User: The target is an archaeal restriction endonuclease type IV Mrr domain-containing protein, possibly just one domain of it.

Target sequence: MVKLRNMKRDPALMAENVLKGVELEDRIASVARENGFIVKVRWWNVDVVLIRGDTGFVVECKNYELSKGEQRKAIRQLRKNFERMLPMLCEKFNVKQKNVVPVLVANGFSYNSKYVLQFKPEEFINFLKSLGEKVF

Starting minibinder: MSKREQLIALAEAYGKKYPAIKEEAEKLIKVAKKGGKDNNLELARIIYQLQIIANESGADIDVKKLFSLL

In silico complex, binder last:
Amino acid sequence: MVKLRNMKRDPALMAENVLKGVELEDRIASVARENGFIVKVRWWNVDVVLIRGDTGFVVECKNYELSKGEQRKAIRQLRKNFERMLPMLCEKFNVKQKNVVPVLVANGFSYNSKYVLQFKPEEFINFLKSLGEKVF
Amino acid sequence: MSKREQLIALAEAYGKKYPAIKEEAEKLIKVAKKGGKDNNLELARIIYQLQIIANESGADIDVKKLFSLL
């Protein structure tokens, strides 16, 4: 079994963290589909793309708390991939670029971003559920 | 106060305090007053735009609180 980040030597906690890492993208995708989103997973190096109506979300997922350096790197990576993907996403799904929102989902943050929305997993999932089953 | 009424009140306060975000705060209020949960997607987009403008202008707004009221 591969150790993760010198966590406490409790096998149940290690298994839980691995499952959380594997399940976060899947959980977001599942909830989004239940709430009327078109979902793409692991598309153009982005963890999750969500489209509903004329709105899109480009989502990067980190199943750990972000240090300042880790957060800066994650935001830079998300912005780069977001800007590259945006024209294709807009053409494929007929959405306006201004209606596509970049989102970083992580277990904790060191600072407020100027450029992307930031959520803990439960906050983003609750937002998705707030939209209900149908839009159209 | 309902969550929607709290959202409107907070957006009004921010728009009064920070001229740079007033126009976008007024958009948020207009959409919030249309009612219904099916507007929450548009509200989320406007809250994102508020974050961008506030950061550029130095306005201190609580984006997480705004989202919690959806």

All structures and binding effects here are a prediction model's best guesses, not measurements.

Binder Ile29, in helix 2, has no steady target contact. Is p.Ile29Val predicted to improve binding, or is it a liability?

Reply: Neither; it's predicted to be about neutral. Val29 also stays off the target, so losing a methyl group here probably matters little. The starting sequence remains the working design.

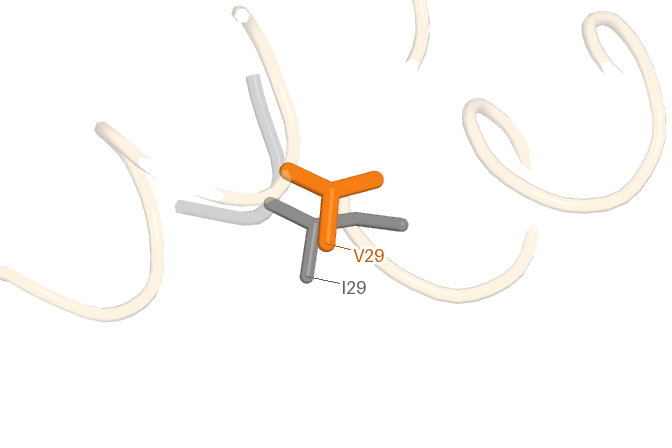
Close-up of p.Ile29Val, with old side chains gray, new ones orange and target residues blue, though none is near enough to appear here. These views use one predicted model apiece and draw its polar contacts as dashes; the text counts only contacts that most of the models share.

User: Binder Lys37 has no steady contact, Leu41 rests on target Phe37, Arg52, Thr55, Phe57 and Leu131, and Phe67 on target Leu117, Phe119 and Phe127. Does p.Lys37Arg + p.Leu41Val + p.Phe67Tyr lose or gain predicted affinity?

Reply: It loses a great deal, and no reliable complex is predicted. Valine may underfill one greasy patch while tyrosine brings a hydroxyl into another, but the swaps can't be separated.

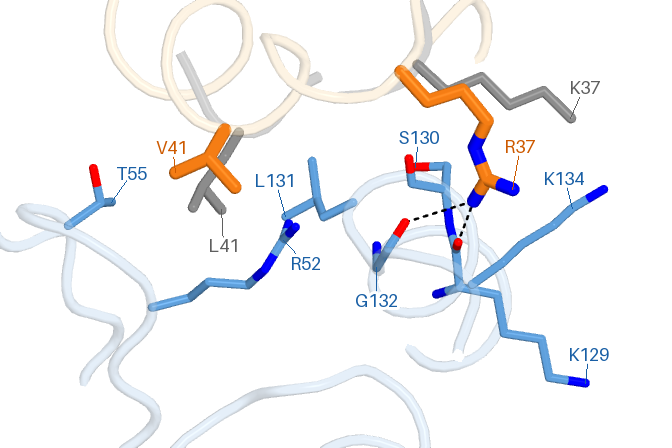
The p.Leu41Val and p.Lys37Arg swaps, with target Arg52, Thr55, Ser130 and Leu131.

User: Binder Ala44, in helix 3, sits against target Phe127. Is the p.Ala44Asp variant expected to bind more tightly than the working design?

Reply: No, far less tightly, with no dependable docking. Aspartate probably buries a charge against an aromatic ring, where a small methyl group fits comfortably.

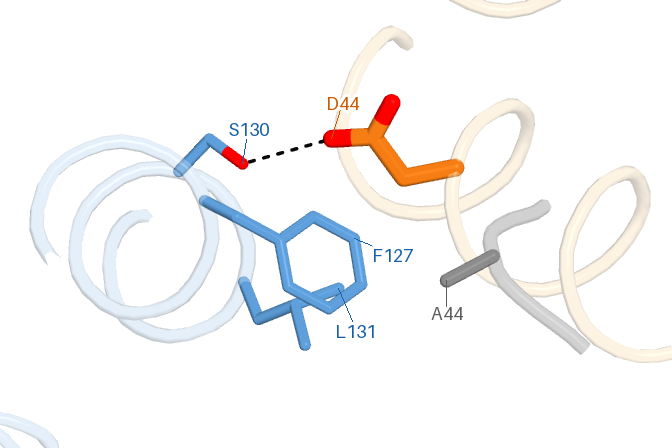
The p.Ala44Asp swap beside target Phe127, Ser130 and Leu131.

User: Binder Arg45 forms a salt bridge with target Asp54 and hydrogen bonds to Thr55 and Asn99. In helix 4, binder Lys64 pairs with target Glu123, and Phe67 covers target Leu117, Phe119 and Phe127. Does p.Arg45His + p.Lys64His + p.Phe67Val help or hurt?

Reply: It improves predicted binding and becomes the working design. His45 hydrogen bonds to target Asn99 and the Lys98 backbone, His64 leans on target Gln118, and Val67 keeps target Leu117 and Phe119. Binder Asn40 now reaches target Phe127, and binder Tyr48 bonds to target Arg79. Both salt bridges appear dispensable. Shorter side chains may let the helices settle better, though no single swap can take the credit.

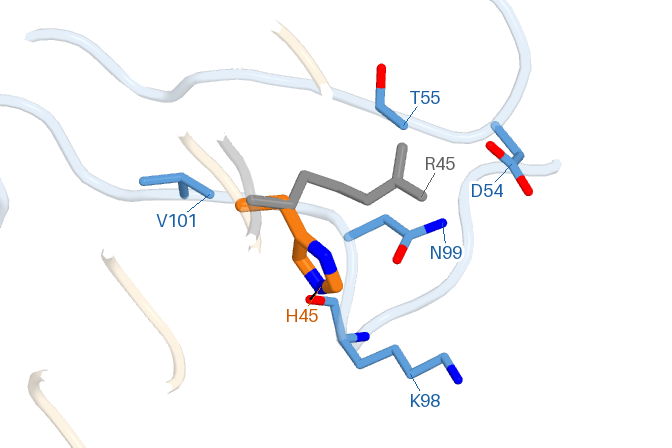
The p.Arg45His swap among target Asp54, Thr55, Lys98 and Asn99.

User: Besides those contacts, binder Asn40 hydrogen bonds to target Ser130, and Tyr48 lies across target Val101, Pro102 and Leu117. Binder Leu70, at the chain's end, touches target Phe127. Does affinity rise or fall with p.Asn40Asp + p.Tyr48Phe + p.Leu70Glu?

Reply: Predicted affinity falls sharply, and the binder's placement becomes uncertain. Two acids near target Phe127 are plausible culprits. Tyr48's hydroxyl goes too, but its share is unknown.

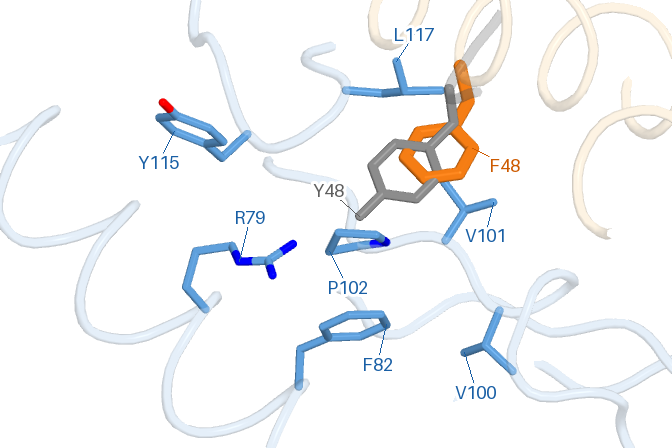
The p.Tyr48Phe swap overlaid on the working design's pose, with target Arg79, Val101, Pro102 and Leu117.

User: Again at binder Leu70, against target Phe127: does p.Leu70Phe bind more tightly?

Reply: No, it's modelled to bind far less tightly, without a convincing complex. Being hydrophobic seems insufficient here; a rigid ring may not fit where leucine does.

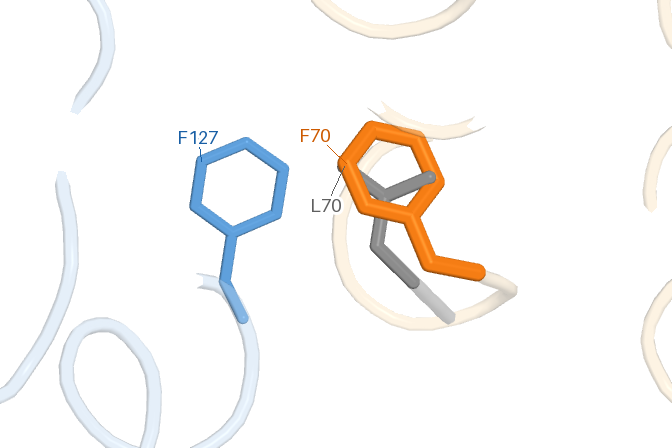
The p.Leu70Phe swap next to target Phe127.

User: Binder His64 rests on target Gln118. Is p.His64Ile an improvement or a liability?

Reply: It's a predicted improvement, and it joins the working design. Ile64 nestles against target Phe109, Asn112 and Gln118, and the backbones of binder residues 63 and 64 both hydrogen bond to target Asn112. Binder Gln51 also gains contact with target Val116, although a few backbone bonds elsewhere disappear. A branched hydrocarbon likely suits the Phe109 ring and seats helix 4 against this target loop.

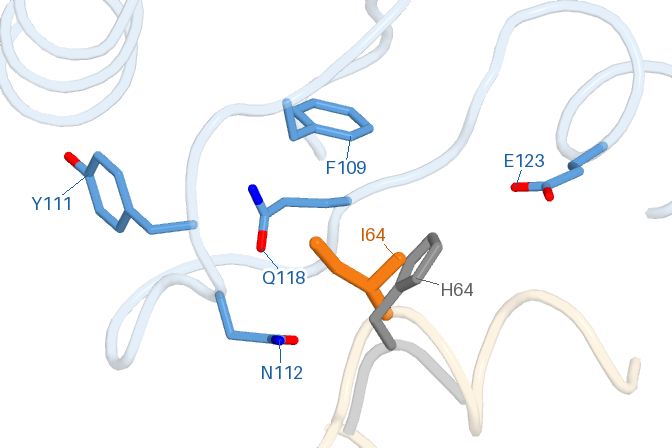
The p.His64Ile swap with target Phe109, Asn112 and Gln118.

User: Binder Leu41 now contacts target Phe57 and Leu131, and Asp62, in the loop before helix 4, hydrogen bonds to target Asn112. Does p.Leu41Arg + p.Asp62Gly gain or lose affinity?

Reply: It's predicted to lose heavily, with no trustworthy pose. Arginine brings charge to a nonpolar patch, while glycine removes a hydrogen-bonding side chain and may loosen the loop. Either could be responsible.

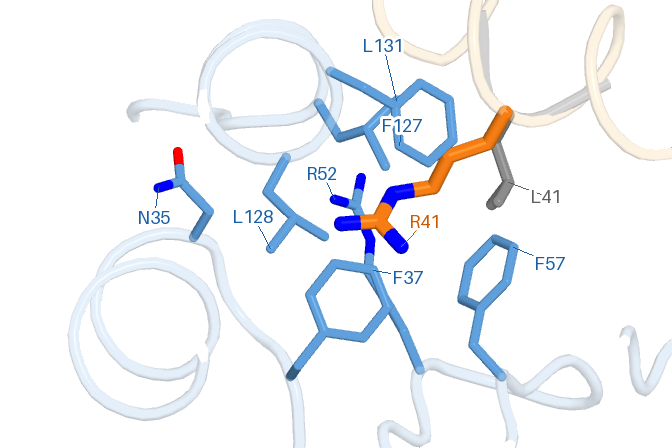
The p.Leu41Arg swap overlaid on the working design's pose, near target Arg52, Phe57 and Leu131.

User: Binder His45 touches target Thr55 and bonds to the Asn99 backbone, while binder Leu70 meets target Phe119 and Phe127. Does p.His45Glu + p.Leu70Gly tighten binding?

Reply: No, computed binding is far weaker, and the docking is unreliable. Glycine leaves nothing to cover the two rings, and glutamate cannot donate a hydrogen bond as histidine can. Their separate costs are unknown.

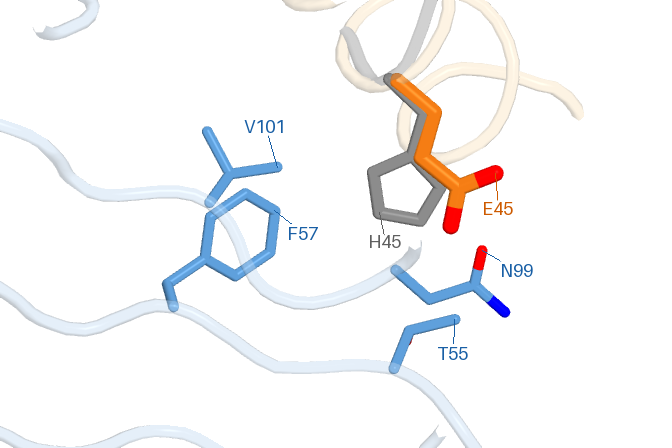
The p.His45Glu swap overlaid on the working design's pose, with target Thr55, Phe57 and Asn99.

User: Binder Asn55 lies against target Lys114, and binder Ser68 just grazes target Glu123. Is p.Asn55Asp + p.Ser68Asp helpful or harmful?

Reply: It's predicted to be very harmful, leaving no clear binding pose. An acid beside Lys114 looks attractive, but the other could repel Glu123. That explanation is tentative, since both change together.

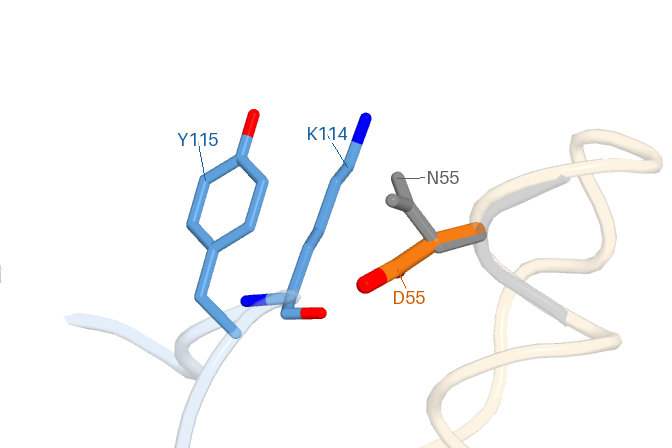
The p.Asn55Asp swap overlaid on the working design's pose, beside target Lys114 and Tyr115.

User: Binder Val67 sits on Leu117 and Phe119 of a target strand. Does p.Val67Ala lose or gain affinity?

Reply: It loses much of its predicted affinity, and no credible complex emerges. Both phenylalanine and valine are accommodated here, so alanine is probably too small to cover this nonpolar surface.

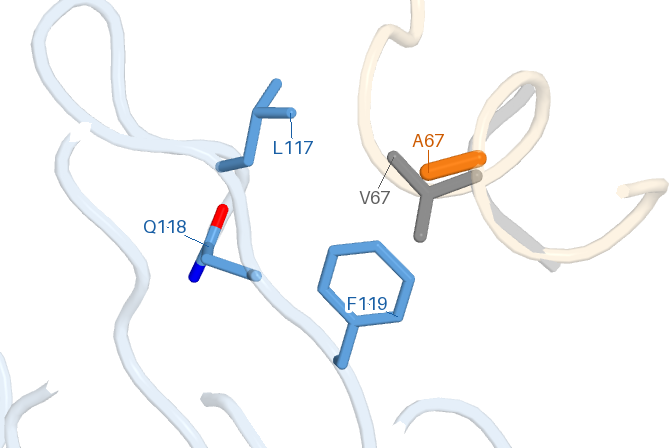
The p.Val67Ala swap overlaid on the working design's pose, with target Leu117, Gln118 and Phe119.

User: Binder Ile64 fits against target Phe109, Asn112 and Gln118, with a backbone bond to Asn112. Does p.Ile64Thr bind more tightly?

Reply: No, far less tightly in the prediction. Thr64 hydrogen bonds to target Asn112 but loses isoleucine's close packing, and binder His45 and Gln51 shift their contacts. Threonine is branched too, so isoleucine's advantage probably lies in its larger nonpolar surface.

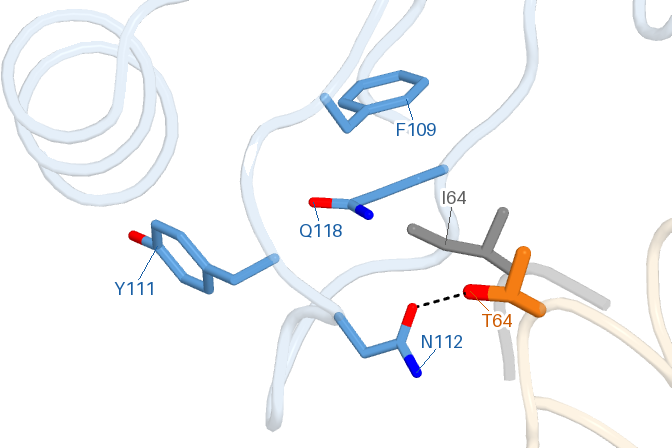
The p.Ile64Thr swap with target Phe109, Asn112 and Gln118.

User: Binder Lys37 brushes target Ser130 and Leu131, and binder Leu41 rests on target Phe57 and Leu131. Does p.Lys37Asp + p.Leu41Val improve binding, or is it a liability?

Reply: It's a major predicted liability, with no settled pose. Every variant replacing Leu41 so far fares badly, suggesting that its reach and greasiness matter, but each carries another swap, here a charge reversal.

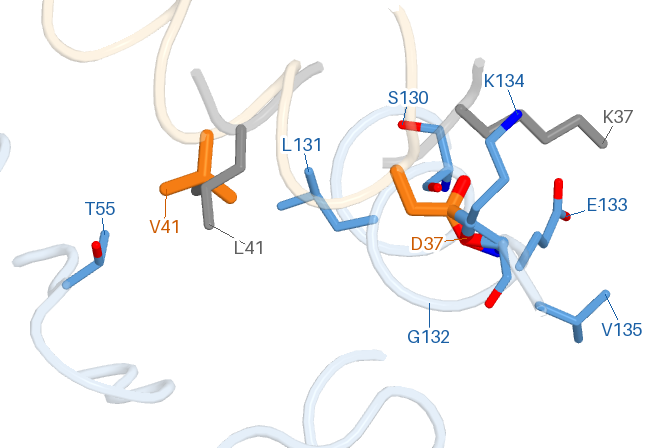
The p.Leu41Val and p.Lys37Asp swaps near target Thr55, Ser130, Leu131 and Glu133.

User: Binder Ser68 makes only glancing contact with target Glu123. Which way does affinity move with p.Ser68Tyr?

Reply: Steeply down in the prediction, and the binder finds no reliable position. Serine's slight contact doesn't explain so large a loss; there may simply be no room for a ring.

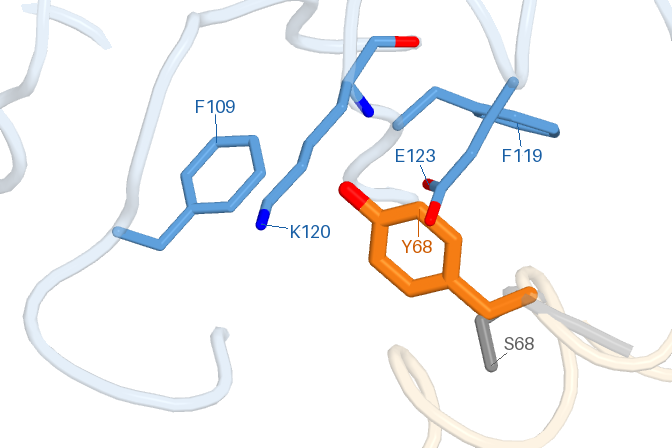
The p.Ser68Tyr swap overlaid on the working design's pose, among target Phe109, Phe119, Lys120 and Glu123.

User: Binder Lys37 skims target Ser130 and Leu131, and the backbone of binder Val63 bonds to target Asn112. Is p.Lys37Thr + p.Val63Tyr a tighter binder?

Reply: No, it's expected to bind less tightly. Thr37 rests on target Ser130 and Tyr63 keeps the backbone bond, but binder Gln51 loses its packing on target Val116, as does Val67 on target Leu117. Tyrosine's bulk may nudge the binder off that stretch, though Thr37 could contribute.

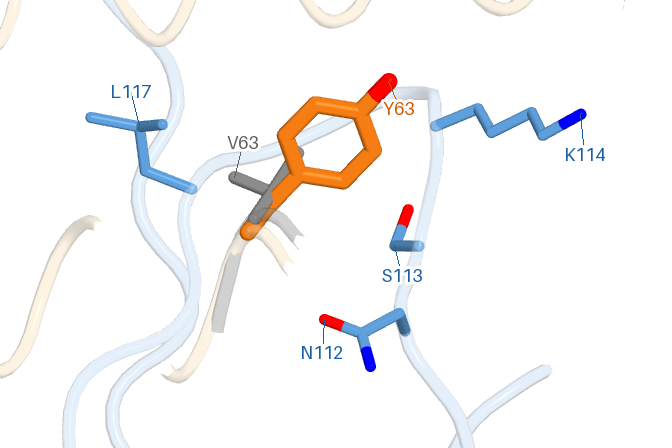
The p.Val63Tyr swap with target Asn112, Ser113, Lys114 and Leu117.

User: Binder Asp62 hydrogen bonds to target Asn112. Is p.Asp62Ser a benefit or a liability?

Reply: A large predicted liability, with no dependable complex. Serine may be too short and lacks the charge to hold Asn112 as aspartate does. Aspartate could also stabilize the start of helix 4.

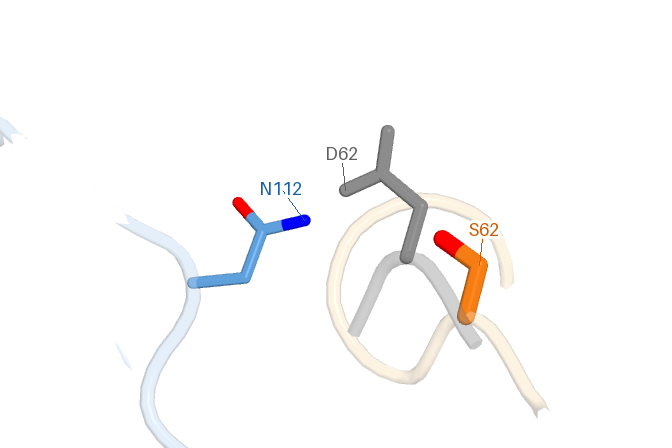
The p.Asp62Ser swap beside target Asn112.

User: Binder Asp38 has no steady contact, and Val63 bonds to target Asn112 through its backbone. Does p.Asp38Asn + p.Val63Thr lose or gain affinity?

Reply: It gains a great deal of predicted affinity and becomes the working design. Asn38 only grazes target Ser130, Thr63 keeps the backbone bond, and binder Tyr48 loses its bond to target Arg79. These contacts don't explain the gain. Removing a charge or placing a small polar group by the target loop might help, but neither swap is isolated.

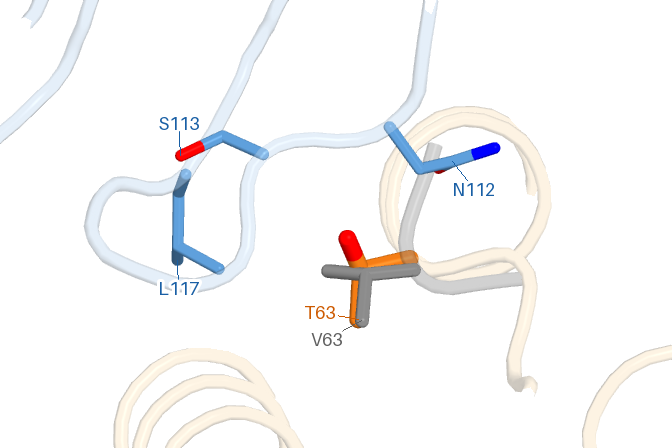
The p.Val63Thr swap with target Asn112, Ser113 and Leu117.

User: Which design comes out best overall?

Reply: That one, carrying p.Asp38Asn + p.Arg45His + p.Val63Thr + p.Lys64Ile + p.Phe67Val relative to the start. It's predicted to bind far better than the starting design, with a confidently modelled interface.

Final sequence: MSKREQLIALAEAYGKKYPAIKEEAEKLIKVAKKGGKNNNLELAHIIYQLQIIANESGADIDTIKLVSLL

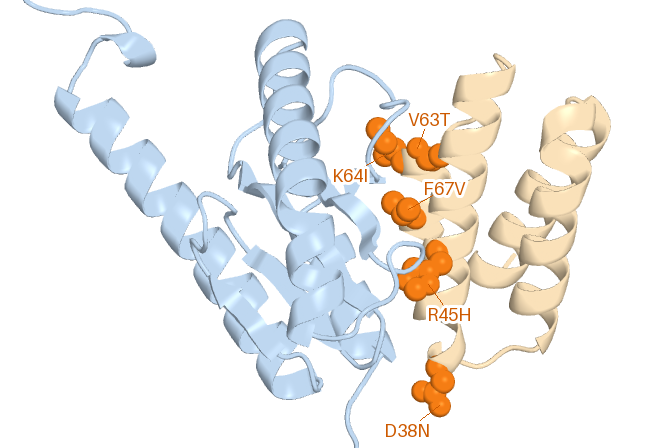
The whole final complex, with the target pale blue, the binder pale orange and side chains that differ from the start as orange spheres.

User: What does this target want from a binder?

Reply: The predictions favor well-fitted nonpolar side chains on two helices, edged by hydrogen bonds. On binder helix 3, that means Leu41 against target Phe57 and Leu131, a small Ala44 against target Phe127, and Tyr48 across target Val101, Pro102 and Leu117. Polar binder residues surround them: Asn40 bonds to target Ser130, His45 to target Thr55, and Gln51 to the target backbone at Ser113 and Val116.

Toward the binder's C-terminus, the predictions favor Ile64 against target Phe109 and Gln118, Val67 on target Leu117 and Phe119, and Leu70 on target Phe127. Target Asn112 is held by binder Asp62 and the backbone at 63 and 64. Asn38 and Thr63 are favored as a pair, and the starting salt bridges seem unnecessary.

On the binder, the predictions argue against an acid at 44, rings at 68 or 70, and smaller side chains at 62, 64 or 67. Replacing Leu41, enlarging 63 or adding acids elsewhere along the interface also looks risky, though that evidence comes only from combined swaps.